The target was an MbnP-like domain protein from Flavobacterium album, annotated as copper-binding. Its site comprised a strand, a loop and a neighboring helix, and the binder was a nanobody.

Target sequence: MYLSGLCFYDKGKKVYEAPNSYYLLDINDTASLNRQLEIPEGLTYDEIRFLFGIDDTTNNEGIGSGDLDPSKGMYWAWQTGYINMKLEGATKSGKEFQFHLGGFLKPYSSFHELRFKTATRDLLEINIDIEKFVNSFSFRDIPMIMSPGEKAVLLSQKAALMFSLL

Starting nanobody: QVKLQESGGGLVQPGESLTLSCAVSVRSFSDLVLGWYRQAPGKQREMVASILGDHVINYLDSVKGRFTVSRDNTKNTVKLQMNSLKPEDTAIYYCNAVELDGFDSTDYWGQGTQVTVSS

A model of the two together, with the target as the first chain:
């Protein structure tokens, strides 16, 4: 999944924007889950904001590098753009599912701004509760989601509820 | 099943503030996508603000920094604080709830409340 656009706010004003903040998180790559960021010395903030997903501006610029490199397998095409979240698996009954949640064009935008209140600290731990996401829908109606659309938007909204700041 | 009732609209001068409130009658308030839409005469209805959970918040670009959406899970209310109001903010404001159920969603709408900012 992608997190991007990390910004730091104090009393409703942006006080720092992390440069080139595109993070492809992969549960099979532990290094992807631990990121280091240099921030200005003496910076104070009371809120962080970032995107779940990749915004329309970045998608309109086309193919990126690093975590945005298409070889990472999280890019469809210039019209449909980046895949914000891939979740693939099977239910306990063995029913397979594939959720490729993407899209950046209205009305099928599947990226979301997240905002978390926090005091200034050296370690930001974001909990991603995948079980909460999976338990939010019935296994009887599991579709295959491989393109932008209403269901991709809906599941991206449910997926945004996975996030909490520890 | 979900019933919405707006309040707090009125007539104000430019630069003044209003607080809109929406009472939401529902069994499970915390699972709703809540928001505010507006419709000016001769215009299409547009999203002004939305909130899902405590941390997923979106605003219309033209209201960012002036409007604040919030929810009170104990009172089952959603509020829109509107500061620095402009004549172009004049519209009927609608409370909206989206119930996410399985792989489907259902939209619910309030009756609307008029906000008028005199020129």
């Amino acid at each position: 999944m992608y997190l991007s656009g990390l910004c730091f706010y104090d009393k409703g004003k942006k006080v720092y924007e992390a440069p080139n903040s595109y993070y492809l998180l992969d549960i099979n790559d532990t290094a992807s889950l631990n990121r280091q960021l240099e921030i200005p010395e003496g910076l104070t903030y009371d809120e962080i904001r970032f995107l779940f997903g990749i915004d329309d501006t970045t998608n309109n610029e086309g193919i990126g590098s690093g975590d945005l490199d298409p070889s990472k397998g999280m890019y469809w095409a210039w019209q449909t753009g980046y895949i914000n979240m891939k979740l693939e698996g099977a239910t306990k009954s063995g029913k397979e599912f594939q959720f490729h949640l993407g899209g950046f064009l209205k009305p099928y935008s599947s990226f979301h701004e997240l905002r978390f209140k926090t005091a200034t600290r050296d370690l930001l731990e974001i909990n991603i509760d995948i079980e909460k996401f999976v338990n939010s829908f019935s296994f009887r109606d599991i579709p295959m989601i491989m393109s932008p659309g209403e269901k991709a938007v809906l599941l991206s909204q449910k997926a945004a509820l996975m996030f909490s700041l520890l | 099943q979900v019933k919405l009732q707006e309040s707090g609209g009125g007539l104000v001068q430019p630069g003044e503030s209003l607080t809109l409130s929406c009472a939401v009658s529902v069994r499970s308030f915390s699972d709703l996508v809540l928001g505010w839409y507006r419709q000016a005469p001769g215009k299409q209805r547009e999203m002004v603000a939305s909130i899902l959970g405590d941390h997923v918040i979106n605003y219309l670009d033209s209201v960012k920094g002036r409007f604040t959406v919030s929810r009170d899970n104990t009172k089952n209310t959603v509020k829109l604080q509107m500061n620095s109001l402009k004549p172009e903010d004049t519209a009927i404001y609608y409370c909206n709830a989206v119930e996410l159920d399985g792989f489907d969603s259902t939209d619910y709408w309030g009756q609307g409340t008029q906000v008028t900012v005199s020129s």

Both chains are numbered sequentially, without antibody numbering. The nanobody's CDR2 (positions 52–59 here) faced the target's strand, H112–F116, and the end of its helix, K151–L161. CDR3 (positions 99–105 here) faced that helix and the loop F137–P143. Below, every residue numbered above 105 belongs to the target.

All structures and outcomes were computed, and no affinity was measured. Each mutant was compared with the parent sequence, the best design up to that point.

## Mutant 1: L52I and H55V

L52 lay against Q157 and L161. H55 touched L114 and F116 and hydrogen-bonded to the backbone of R115, A160 and F163. Per the model, these edits probably lowered affinity. I52 kept leucine's partners, but V55 lost L114 and the bonds to A160 and F163, plausibly because valine lacks histidine's polar ring.

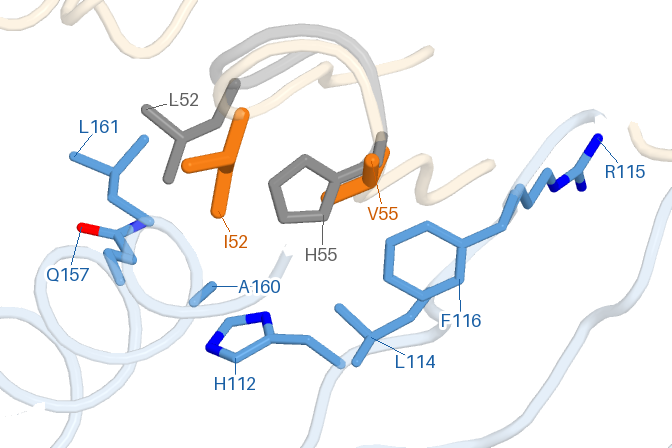
H55V and L52I near L114, F116, Q157 and L161, with old side chains gray, new ones orange and target residues blue. The close-ups each come from a single predicted structure, whose polar contacts are dashed; the text goes by what most predictions agree on, which may be fewer bonds.

## Mutant 2: G102D and F103Y

G102 only grazed F137, S138, L154 and K158. F103 sat among target residues F99, F137, I142, P143 and L155. The predicted verdict was improved binding, and this became the parent sequence. D102 settled against F137 and S138, and its backbone bonded to K158. Y103 kept most of the greasy contacts, and both new residues hydrogen-bonded to the S138 backbone. Polar groups seemed to suit this pocket's rim, though neither edit was tested alone.

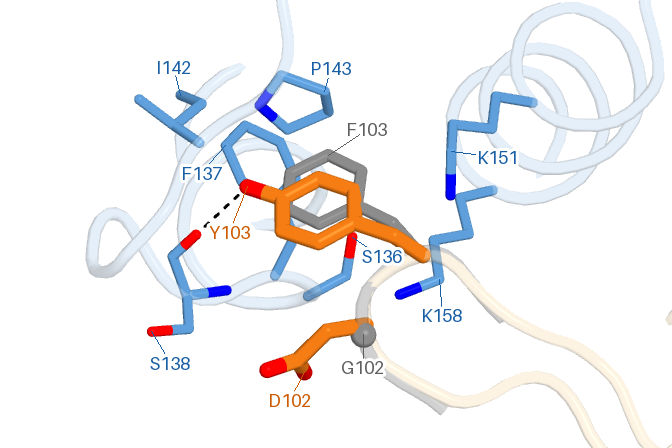
F103Y and G102D among F137, S138, I142, P143 and K158.

## Mutant 3: Y59Q and D102E

Y59 brushed R115, while D102 gripped the target loop and K158. Predicted binding appeared greatly diminished, and the complex could not be reliably modelled. Glutamate kept the charge but may have been too long for that spot.

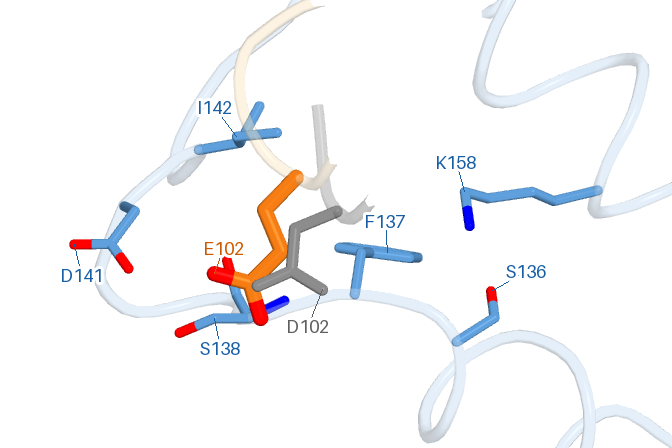
D102E beside F137, S138 and K158.

## Mutant 4: L52T and H55V

L52 still rested on Q157 and L161, and H55 linked the target's strand and helix. This mutant was dropped, with far worse predicted binding. No dependable arrangement emerged. Since mutant 1 also carried H55V and fell less, threonine probably suited the greasy L161 less well than isoleucine.

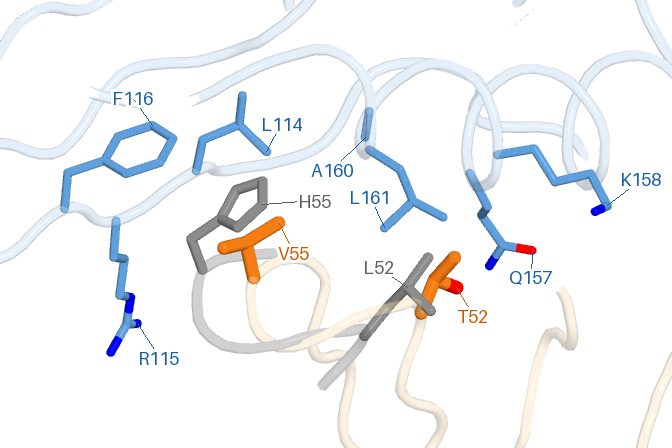
H55V and L52T near R115, F116, Q157 and L161.

## Mutant 5: D102N and Y103T

D102 and Y103 both bonded to S138, and Y103 filled the hydrophobic pocket. The edits made predicted binding weaker. N102 touched only F137, while T103 met D141 and I142 but lost F137, P143 and L155. The S138 bonds vanished, and threonine was probably too small to replace a ring.

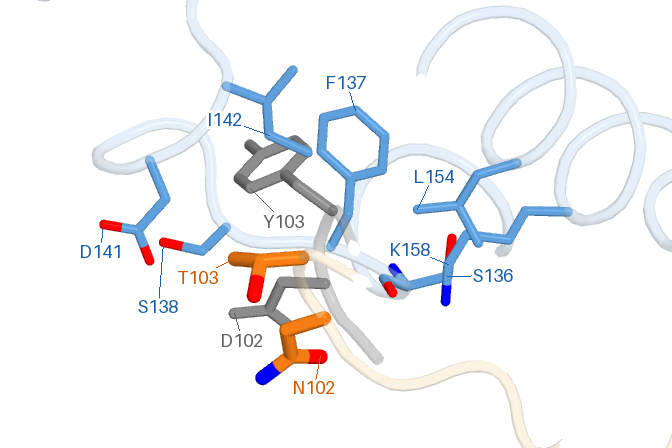
Y103T and D102N near F137, S138, D141 and I142.

## Mutant 6: L52Y and I57F

L52 contacted the helix, while I57 leaned on R115 and paired backbones with E113. Modelled binding was severely impaired, and the nanobody's placement became uncertain. Aromatic rings may have crowded these close-fitting positions.

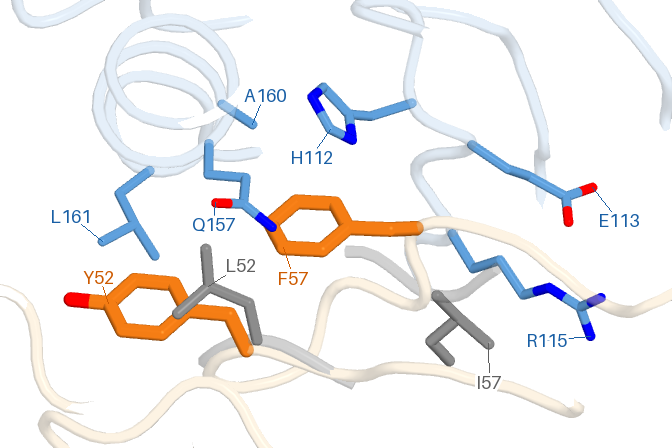
I57F and L52Y laid onto the parent's pose, near E113, R115, Q157 and L161.

## Mutant 7: V56H and Y103M

V56 nestled among H112, L114 and A160, and Y103 occupied its pocket. Per the model, affinity probably fell sharply. With no trustworthy structure, the reason was conjectural: histidine is bulkier and more polar than valine, and methionine lacks tyrosine's ring and hydroxyl.

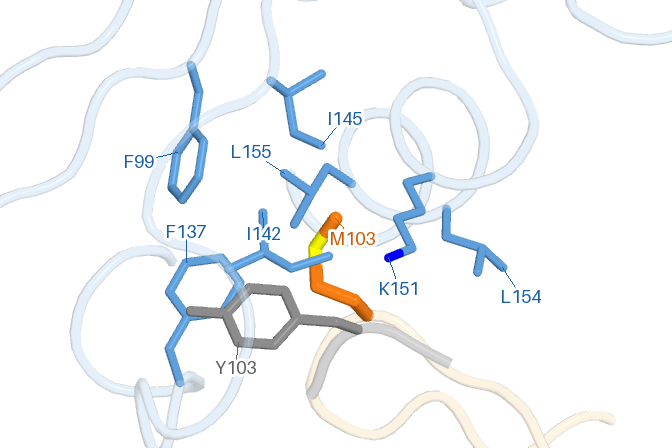
Y103M among target residues F99, F137, I142 and L155.

## Mutant 8: D54V and S105G

D54 had no lasting target contact, and S105 skimmed L154. The computed verdict was impaired binding. Little changed at either position, although Y103 no longer rested on S138. Altered loop shape or flexibility was possible, but the contacts gave no clear explanation.

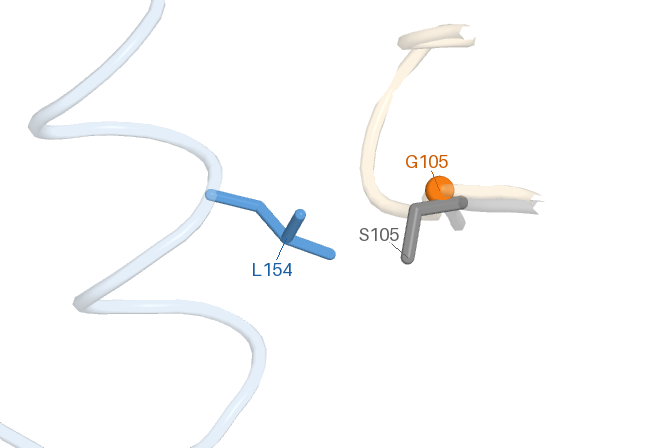
S105G beside L154.

## Mutant 9: H55V and V56T

H55 and V56 sat side by side, both touching L114 and A160. Binding appeared much diminished in the prediction, which offered no credible complex. Besides the loss of histidine's bonds, threonine may have put a hydroxyl where a methyl fitted better.

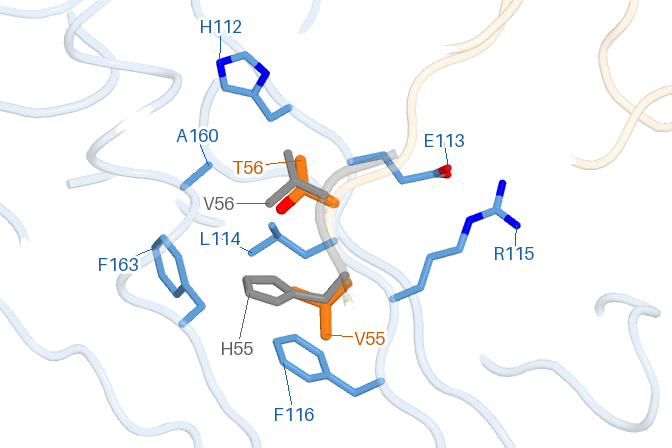
H55V and V56T near H112, L114, F116 and A160.

## Mutant 10: D101R and D104E

D101 bonded to K158 through its backbone, and D104 formed a salt bridge with K151. This mutant was a keeper, predicted to bind better, and became the parent sequence. R101 preserved the backbone bond, but E104 merely brushed L154. The salt bridge disappeared, as did the D102–S138 and Y103–K151 hydrogen bonds. The contacts did not explain the gain, but the salt bridge seemed dispensable.

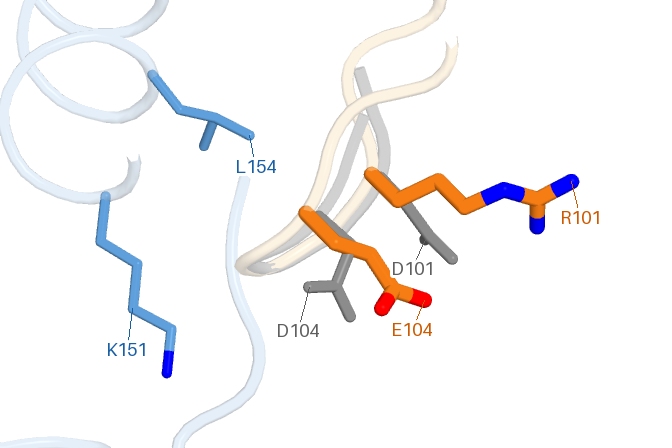
D101R and D104E near K151 and L154.

## Mutant 11: D102E and S105Q

D102 lay against F137 and S138 and bonded to K158, while S105 grazed L154. These edits made modelled binding far weaker. E102 reached the S138 backbone but gave up the K158 bond, Q105 made only glancing contacts, and Y103 lost L155. As in mutant 3, the longer acid may have displaced CDR3.

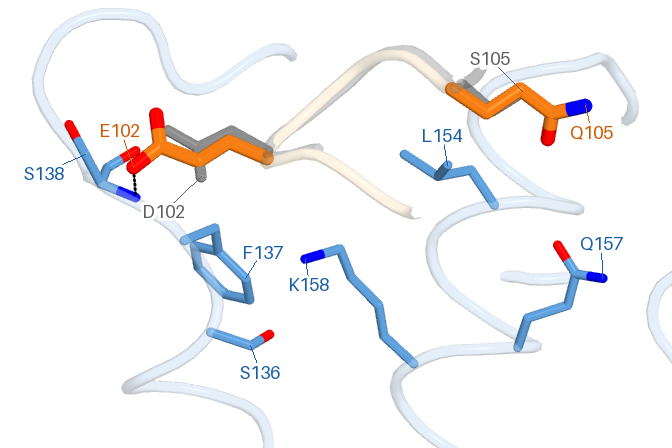
D102E and S105Q near F137, S138, L154 and K158.

## Mutant 12: H55V and D102G

H55 contacted L114, F116 and F163 and kept its hydrogen bonds, while D102 spanned the target's loop and helix. Predicted binding was badly impaired, with no reliable docking. Trimming both side chains probably loosened CDR2 and CDR3 at once.

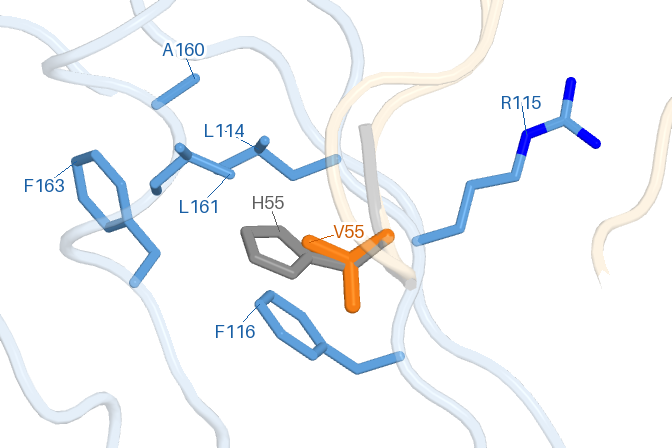
H55V near L114, R115, F116, A160 and F163.

## Mutant 13: I57V and E99R

I57 paired backbones with E113 and touched R115, whereas the nanobody's E99 made no sustained contact. Per the model, the edits probably boosted affinity, and they were carried forward in the parent sequence. V57 kept those interactions and also nestled against E113, although H55 lost its A160 bond. R99 stayed clear of the target. Valine may have fitted the strand more snugly, but an indirect charge effect was also possible.

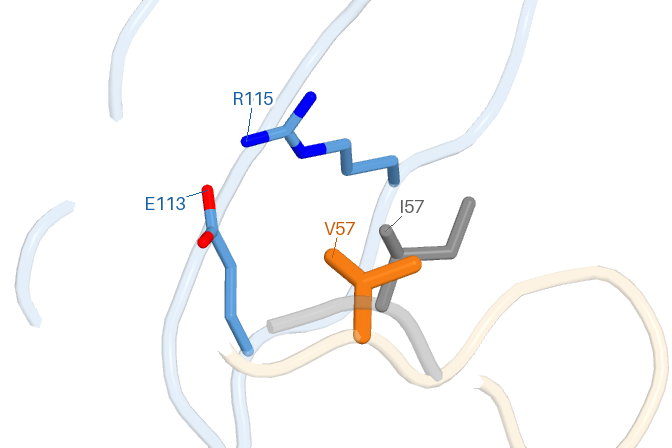
I57V beside E113 and R115.

## Mutant 14: H55D and R101K

H55 now hydrogen-bonded to R115 through both backbone and side chain, and touched F116. R101's backbone bonded to K158. The predicted verdict was heavy impairment. D55 kept the backbone pairing and F116 but lost the side-chain bond, and K101 hardly reached K158. Unlike histidine, charged aspartate cannot donate a hydrogen bond, which may have contributed.

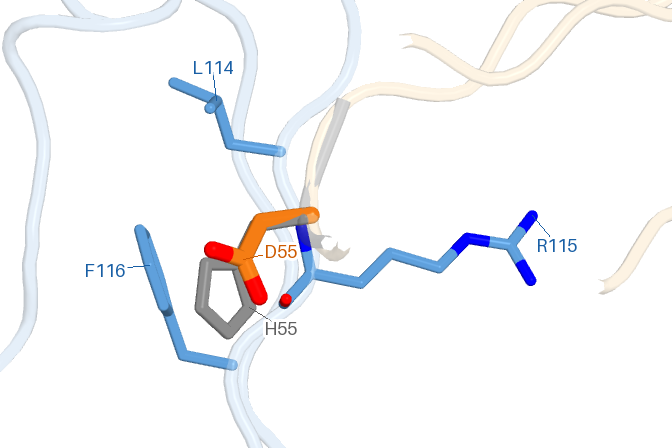
H55D beside L114, R115 and F116.

## Mutant 15: D102T and S105W

D102 still held F137, S138 and K158, and S105 lightly touched L154. Modelled binding appeared far poorer, and no convincing complex formed. Branched threonine may have fitted badly, or tryptophan may have crowded the helix.

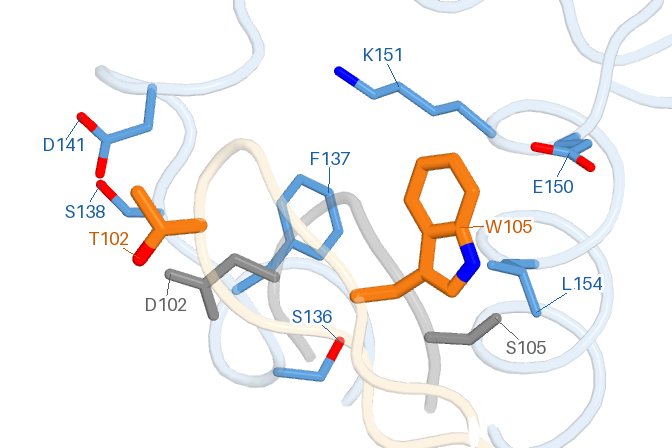
D102T and S105W near F137, S138, K151 and L154.

## Mutant 16: G53L and E104L

G53 just reached L161, and E104 just reached L154. The mutant was dropped, being predicted to bind much worse. Its position on the target was unresolved. Greasy neighbors did not guarantee room for leucine, particularly where glycine may have allowed a tight turn.

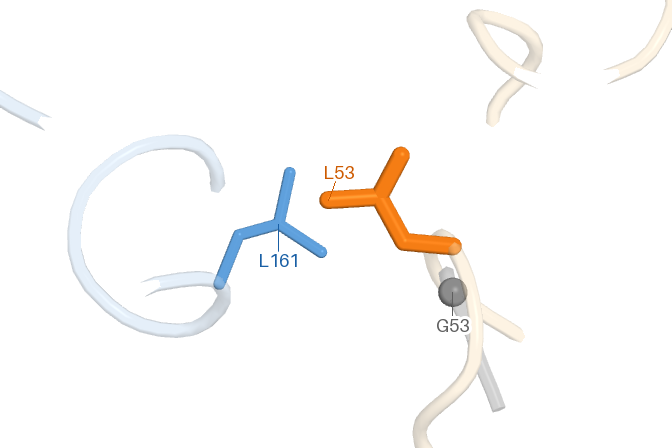
G53L laid onto the parent's pose, beside L161.

## Mutant 17: G53A and L100I

G53 skimmed L161, and L100 lay against Q157 and K158. The edits made predicted binding much weaker. A53 still skimmed L161, and I100 added L154. Some contacts appeared elsewhere, but V56 lost H112, V57 lost side-chain contact with E113, and R101 lost its K158 bond. Either small edit may have shifted the loops.

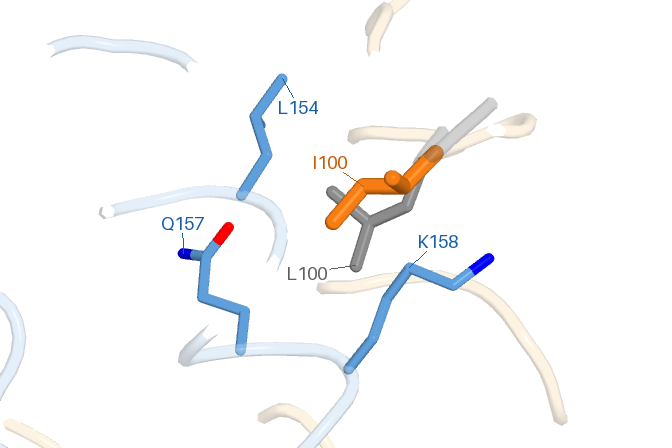
L100I beside L154, Q157 and K158.

## What the predictions favored

The best design was mutant 13, carrying I57V, E99R, D101R, G102D, F103Y and D104E. It had a confidently modelled interface and was predicted to bind far better than the starting nanobody.

Final nanobody: QVKLQESGGGLVQPGESLTLSCAVSVRSFSDLVLGWYRQAPGKQREMVASILGDHVVNYLDSVKGRFTVSRDNTKNTVKLQMNSLKPEDTAIYYCNAVRLRDYESTDYWGQGTQVTVSS

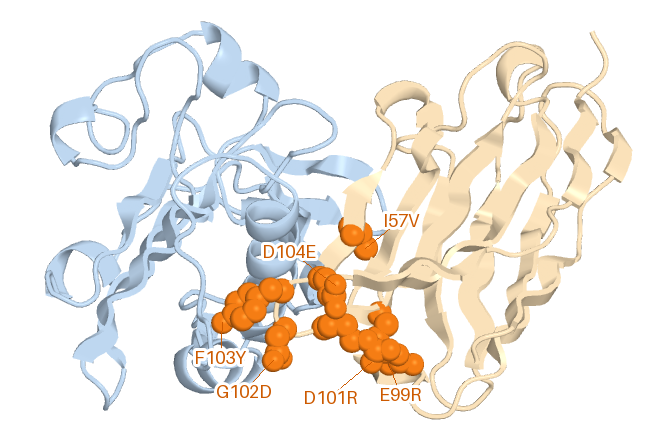
The final complex, with the target pale blue, the binder pale orange and side chains differing from the start as orange spheres.

Edits came in pairs, so preferences at single positions remained inferences. In CDR2, the predictions favored leucine at 52 against the target's helix, histidine at 55 bonding to R115, and compact valines at 56 and 57 along the strand, with Y59 resting on R115. In CDR3, they favored leucine at 100, backbone bonds from R101 and D102 to K158, and a short acid at 102. Position 103 suited an aromatic ring, with tyrosine able both to fill the hydrophobic pocket and to bond to S138.

The models argued against replacing G53, H55 or S105, putting bulky rings in place of CDR2's aliphatic residues, lengthening the acid at 102 or removing the ring at 103. They favored a close fit to strand, helix and pocket, and did not require a salt bridge to K151.